Interviewer: A tyrosine on one of the target's strands stands out at this site, with several binder side chains gathered around it. The target is a glycerophosphodiester phosphodiesterase family protein from Eubacteriales.

Target sequence: MGDTKIWAHRGASEYAPENTLEAFELAVAQGADGVELDVQLTKDGELVVIHDETIDRTSNGRGNVIEYTLKELKNFNFNCSNPNYVYAEIPTLKEVYELLKPTNLIINVELKTGIIFYEGIEEKVLKLSKDMDFEDRVIYSSFNHYTIKKIKELNNKARTGLLYCDGWIGILEYAKN

Starting minibinder: RRRSWEIGIFFDEDTYSVRFVEGDISLWTDIPKDEPNVPVRVGELIVILLDDGSFLVRYVDASDDDWVLLR

How do they meet?

Designer: The binder's first strand pairs with the target backbone from Thr160 to that tyrosine, Tyr164, and its third pairs with target Lys5 and Trp7. Every structure and outcome here is computed, with no binder made or measured.

Interviewer: What happens when the binder gets Ile25→Lys and Tyr59→Val?

Designer: Predicted affinity falls sharply, and no reliable complex emerges. Ile25 rested against target Ile6, while Tyr59 only grazed target Asp166. A charge beside that hydrophobic neighbor may be the problem, though neither mutation is isolated.

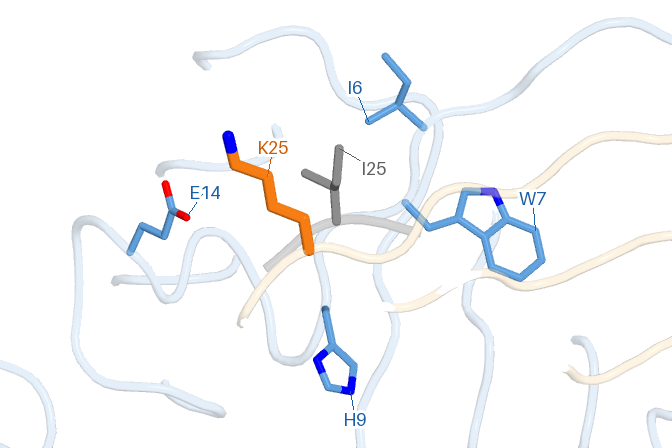
Ile25→Lys near target Ile6 and Trp7, with the old side chain gray, the new one orange and target residues blue. In every panel, a dashed line is a polar contact in that particular model; a bond that most other predictions lack is treated as absent in the text.

Interviewer: And Trp5→Phe with Ile7→Leu?

Designer: The modelled interaction gets weaker. Trp5 covered target Tyr164, Cys165 and Asp166; the smaller Phe makes only light contact and loses the hydrogen bonds to Asp166. Leu7 keeps its backbone bond to Tyr164 but stops packing against it.

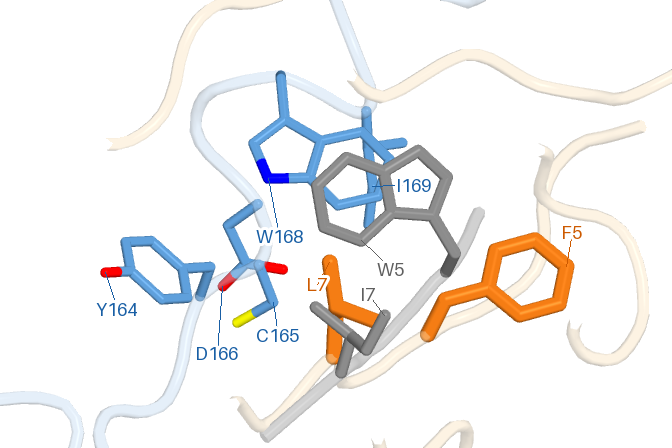
Trp5→Phe and Ile7→Leu beside target Tyr164, Cys165 and Asp166.

Interviewer: What about Arg1→His and Phe10→Gln?

Designer: They are computed to be very unfavorable, leaving the binder's placement uncertain. Arg1 had no stable contact, so suspicion falls on Phe10, whose ring sat among target Asn108, Ile139, Ser141 and Leu163. A polar amide probably fills that space poorly.

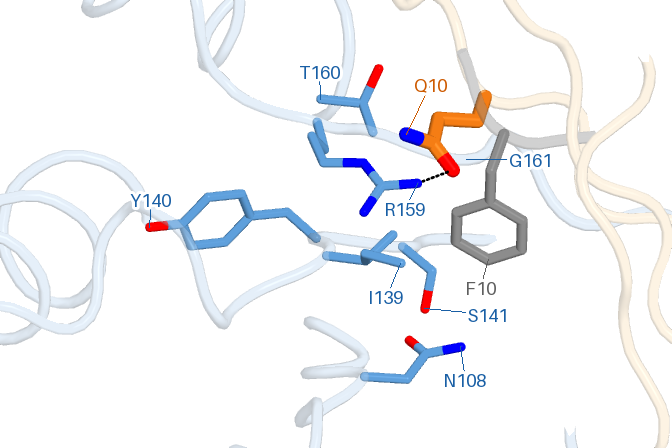
Phe10→Gln among target Asn108, Ile139 and Ser141.

Interviewer: Ile9→Asn together with Leu70→Met?

Designer: This variant comes out far behind in the prediction, without a dependable pose. Both original side chains lay against target Tyr164, and Ile9 also paired with target Leu162. Asparagine is polar and less suited to strands, which could undermine both roles.

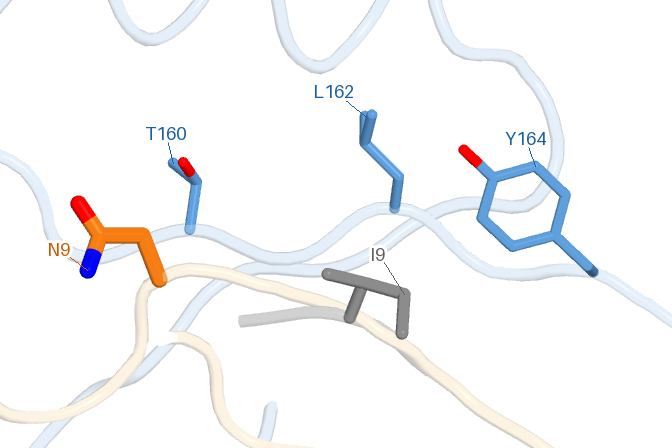
Ile9→Asn, laid onto the earlier design's pose, near target Leu162 and Tyr164.

Interviewer: How do Gly8→Ser and Leu70→Phe fare?

Designer: Predicted affinity drops steeply, with no convincing docked arrangement. Gly8 brushed target Leu162 and Leu163, and Leu70 met target Tyr164. Added bulk at either position might crowd the paired strands.

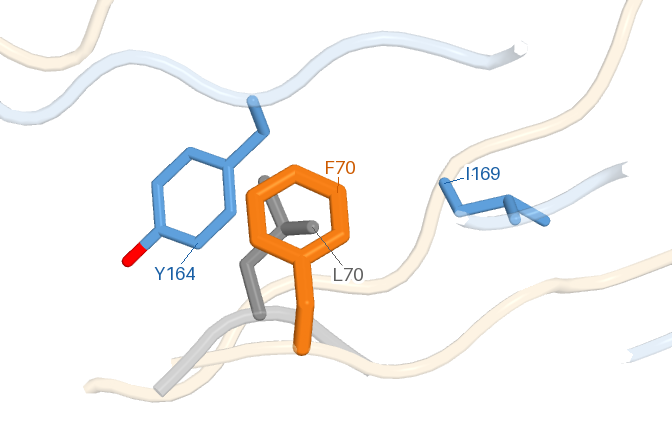
Leu70→Phe near target Tyr164 and Ile169.

Interviewer: Take Asp12→Glu and Ser26→Ala.

Designer: The pair is expected to enhance affinity, and becomes the running best. The longer Glu12 reaches target Arg159 for a salt bridge that Asp lacked. Ala26 still pairs with target Trp7, but the serine's hydrogen bond to target Glu36 goes, as does binder Arg19's salt bridge there. Either mutation could account for the gain.

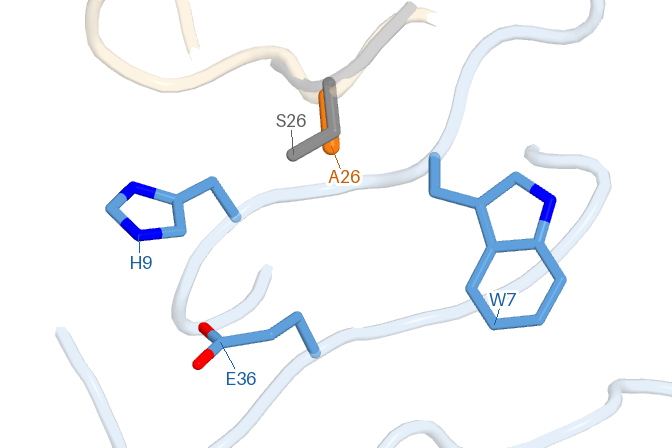
Ser26→Ala beside target Trp7, His9 and Glu36.

Interviewer: On that background, Ile46→Thr and Val60→Thr?

Designer: The modelled interaction gets stronger, so both join the running best. Neither position has a lasting target contact before or after, and some contacts elsewhere disappear, including binder Leu27's with target Ile6. The contacts don't explain this result.

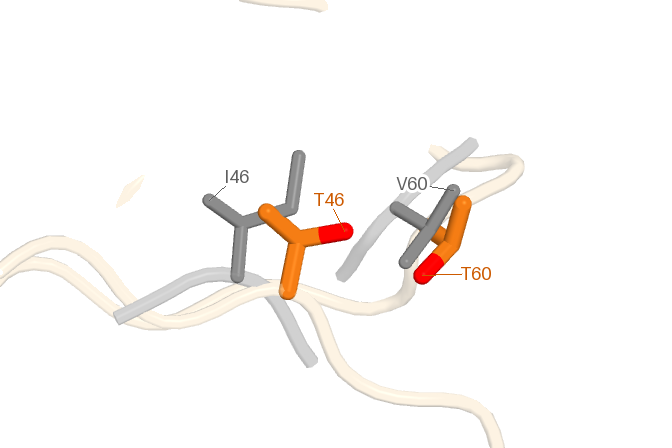
Ile46→Thr and Val60→Thr, with no target residue close enough to draw.

Interviewer: What do Leu27→Phe and Arg71→Tyr do?

Designer: They are expected to reduce affinity. Phe27 extends the contact from target Thr4 to Ile6, and Tyr71 retains the backbone bond to target Tyr164. Those contacts offer no clear cause.

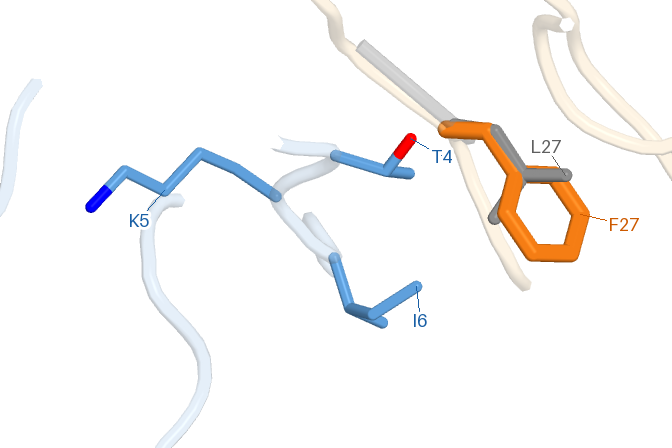
Leu27→Phe beside target Thr4, Lys5 and Ile6.

Interviewer: And Ile9→Leu with Leu27→Trp?

Designer: Here predicted affinity falls a long way. Leu9 keeps isoleucine's contacts and Trp27 reaches target Ile6, but binder Ile25 loses Ile6, while binder Phe10 and Phe11 lose target Leu163 and Gly161. The new shapes may displace their neighbors.

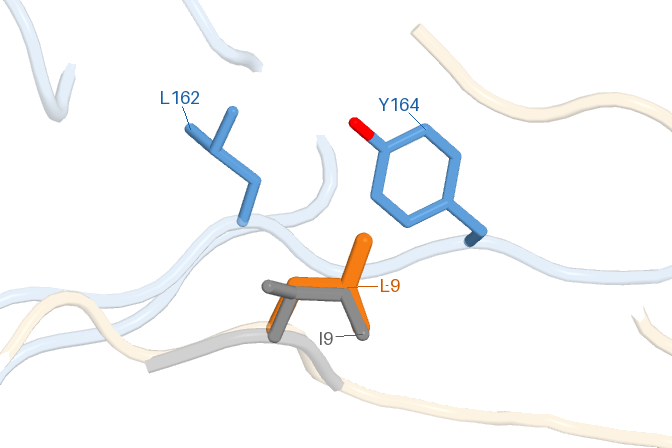
Ile9→Leu near target Leu162 and Tyr164.

Interviewer: Suppose we pair Arg19→Leu with Val21→Glu.

Designer: That is computed to be strongly unfavorable. Position 19 trades a hydrogen bond to target Asn108 for packing on target Trp7. Glu21 adds a hydrogen bond to target His9, which valine only leaned on, but brings negative charge near target Glu36 and Glu110. Repulsion is plausible, especially with the arginine gone.

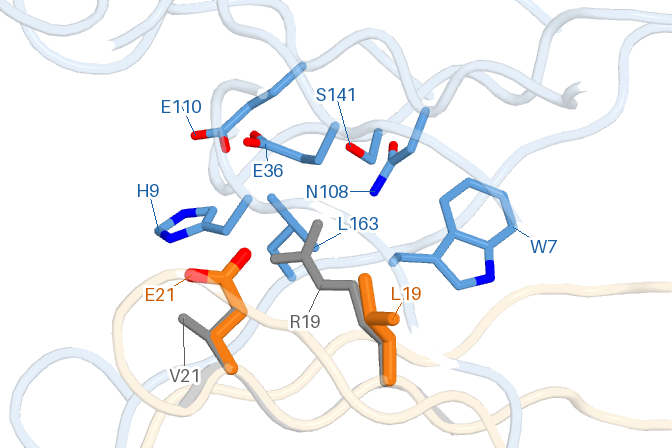
Arg19→Leu and Val21→Glu near target Trp7, His9, Glu36 and Glu110.

Interviewer: Ala26→Val and Arg71→Ser?

Designer: The variant comes out behind in the prediction. Val26 adds packing against target Trp7 and His9, but Ser71 loses the backbone bond to target Tyr164, and binder Asp24 slips off target Ser13. Those losses may outweigh the extra packing.

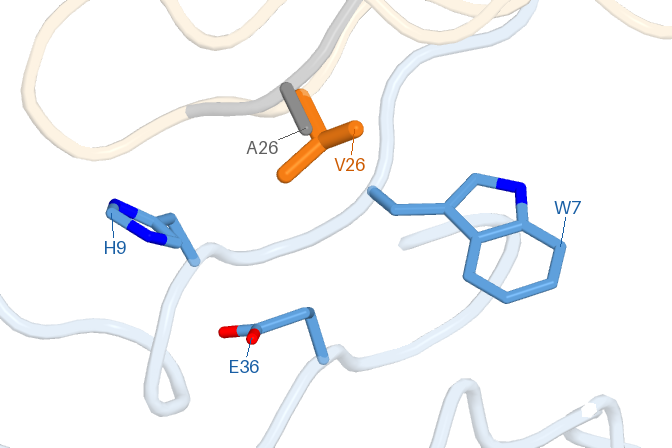
Ala26→Val beside target Trp7, His9 and Glu36.

Interviewer: What follows from Trp28→Asn and Leu69→Trp?

Designer: Predicted affinity falls. Asn28 still pairs with target Lys5 and touches target Trp7, but cannot reach target Asn108 as the indole did. Trp69 loses leucine's faint contact with target Ile169, and binder Phe10 loses some packing too.

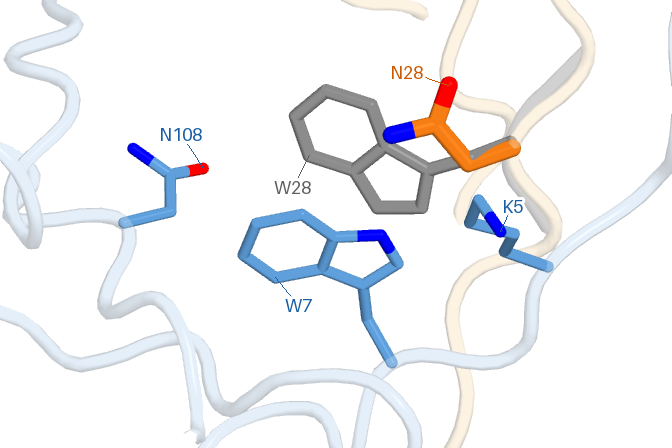
Trp28→Asn near target Lys5, Trp7 and Asn108.

Interviewer: How about Glu12→Asp with Glu44→Asp?

Designer: Predicted affinity is essentially unchanged, and the running best stands. Position 44 has no regular target contact either way. Asp12 gives up the salt bridge to target Arg159, suggesting that this bridge contributes little.

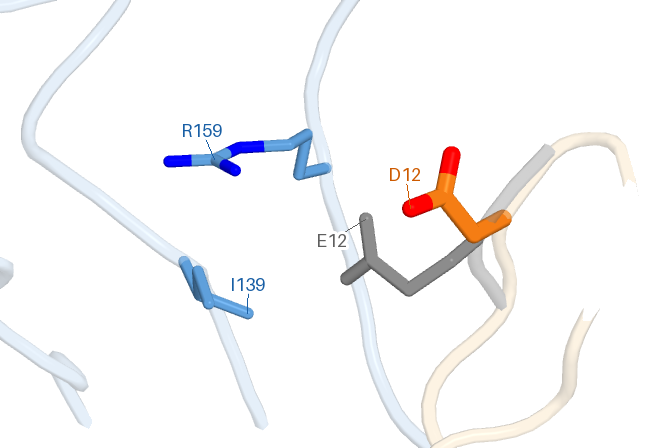
Glu12→Asp near target Ile139 and Arg159.

Interviewer: And Phe11→Tyr plus Asp24→Arg?

Designer: They are expected to reduce affinity greatly, and no trustworthy pose remains. Phe11 lay on target Gly161 and Leu162; Asp24 paired with target His9 beside Ser13 and Glu14. Arginine might seem to suit Glu14, but its bulk, or the tyrosine's hydroxyl, may not fit.

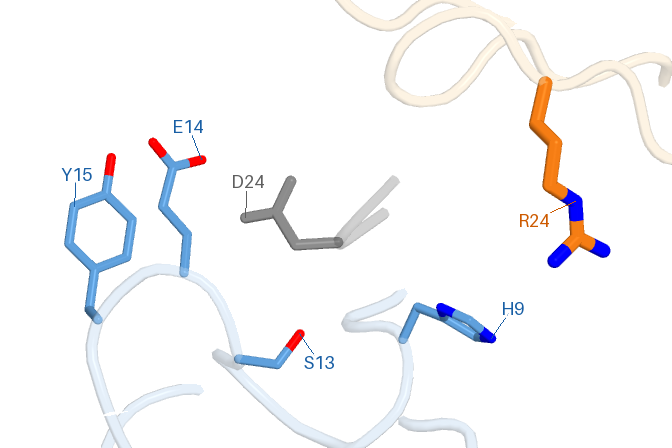
Asp24→Arg, laid onto the earlier design's pose, near target His9, Ser13 and Glu14.

Interviewer: Where do Trp28→Met and Leu70→Tyr lead?

Designer: To a much weaker modelled interaction. Met28 keeps target Lys5 and Trp7 but loses Asn108. Tyr70 touches target Tyr164 as leucine did, yet binder Trp5 comes away from Tyr164 and Cys165, perhaps crowded out.

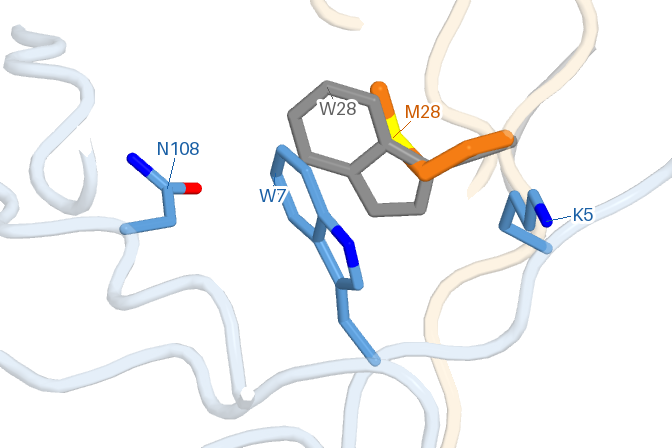
Trp28→Met near target Lys5, Trp7 and Asn108.

Interviewer: Consider Phe10→Ala and Arg71→Lys.

Designer: This variant lands far behind in the prediction. Alanine only skims target Ile139, Thr160 and Gly161, vacating most of the space the ring filled, which is the likelier cause. Lys71 also loses the backbone bond to target Tyr164.

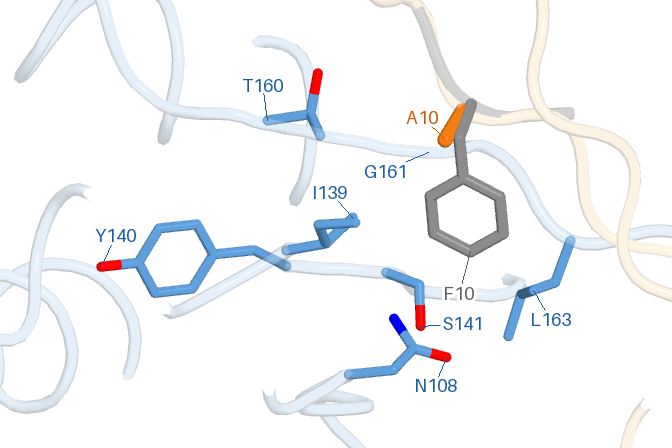
Phe10→Ala among target Ile139, Thr160 and Gly161.

Interviewer: What about Ile25→Leu and Thr29→Gln?

Designer: The modelled interaction holds about level, so neither is adopted. Leu25 preserves the hydrophobic contact with target Ile6. Gln29 keeps a hydrogen bond to target Thr4 and adds one to the backbone of target Gly2, with no evident benefit.

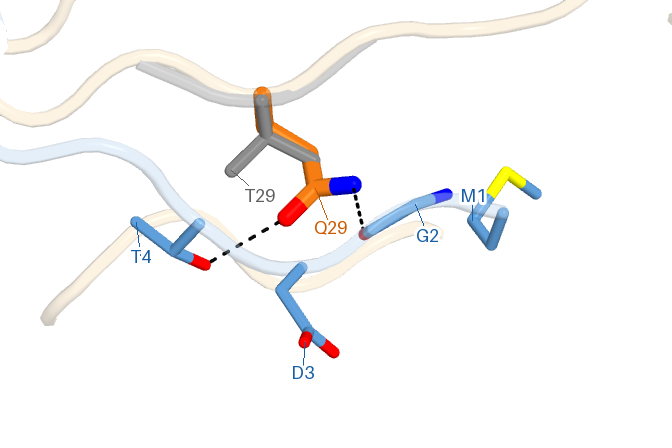
Thr29→Gln near target Gly2, Asp3 and Thr4.

Interviewer: And Glu12→Asp with Trp28→Tyr?

Designer: Predicted affinity falls markedly. Asp12 again drops the bridge to target Arg159, but that was tolerated earlier, which points to Tyr28. It hydrogen-bonds to target Glu36 and Asn108, while tryptophan's packing on Asn108 and binder Arg19's bond to it disappear. The new polar contacts apparently cannot replace the larger ring.

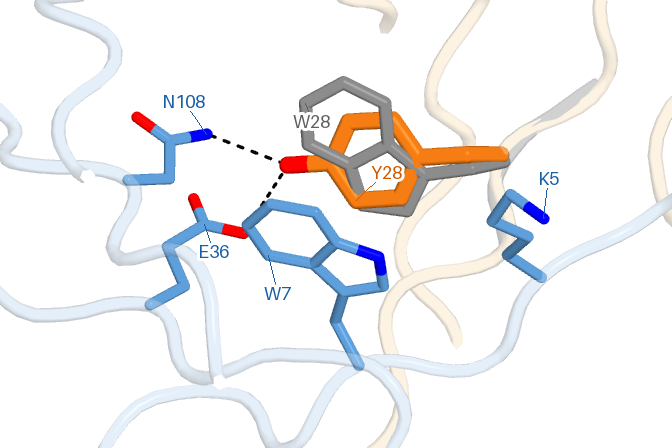
Trp28→Tyr among target Trp7, Glu36 and Asn108.

Interviewer: Which design is best overall?

Designer: The one carrying Asp12→Glu, Ser26→Ala, Ile46→Thr and Val60→Thr. It comes out far ahead of the start in the prediction, with a confidently modelled interface.

Final sequence: RRRSWEIGIFFEEDTYSVRFVEGDIALWTDIPKDEPNVPVRVGELTVILLDDGSFLVRYTDASDDDWVLLR

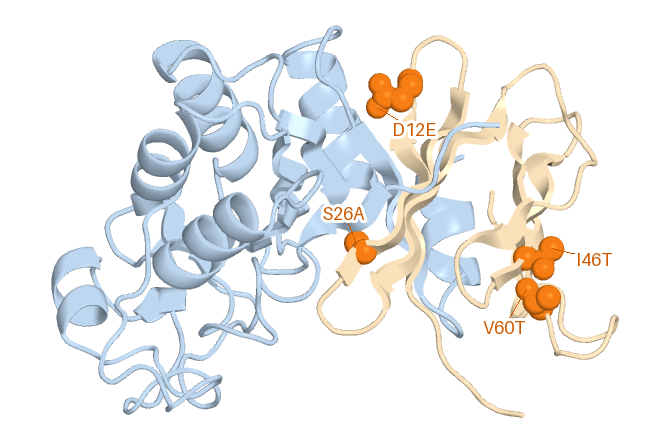
The final complex, target pale blue and binder pale orange, with side chains that differ from the start as orange spheres.

Interviewer: So what does this target want from a binder?

Designer: The predictions favor backbone pairing along both target strands, supported by well-fitted hydrophobic side chains. On the binder, that means Phe10 against target Ile139 and Leu163, Phe11 on target Leu162, and Trp28 spanning target Trp7 and Asn108. Trp5, Ile7, Ile9 and Leu70 surround target Tyr164, and either Ile or Leu at 25 suits target Ile6. The best design also keeps Gly8, Arg19, Asp24 and Arg71, with a small Ala26; Glu12's salt bridge looks optional.

Since mutations come in pairs, individual blame is inferred. Still, the predictions argue against shrinking the binder's aromatic anchors, making positions 9, 10 or 25 polar, placing large rings at 27 or 70, and bringing more negative charge toward target Glu36 and Glu110.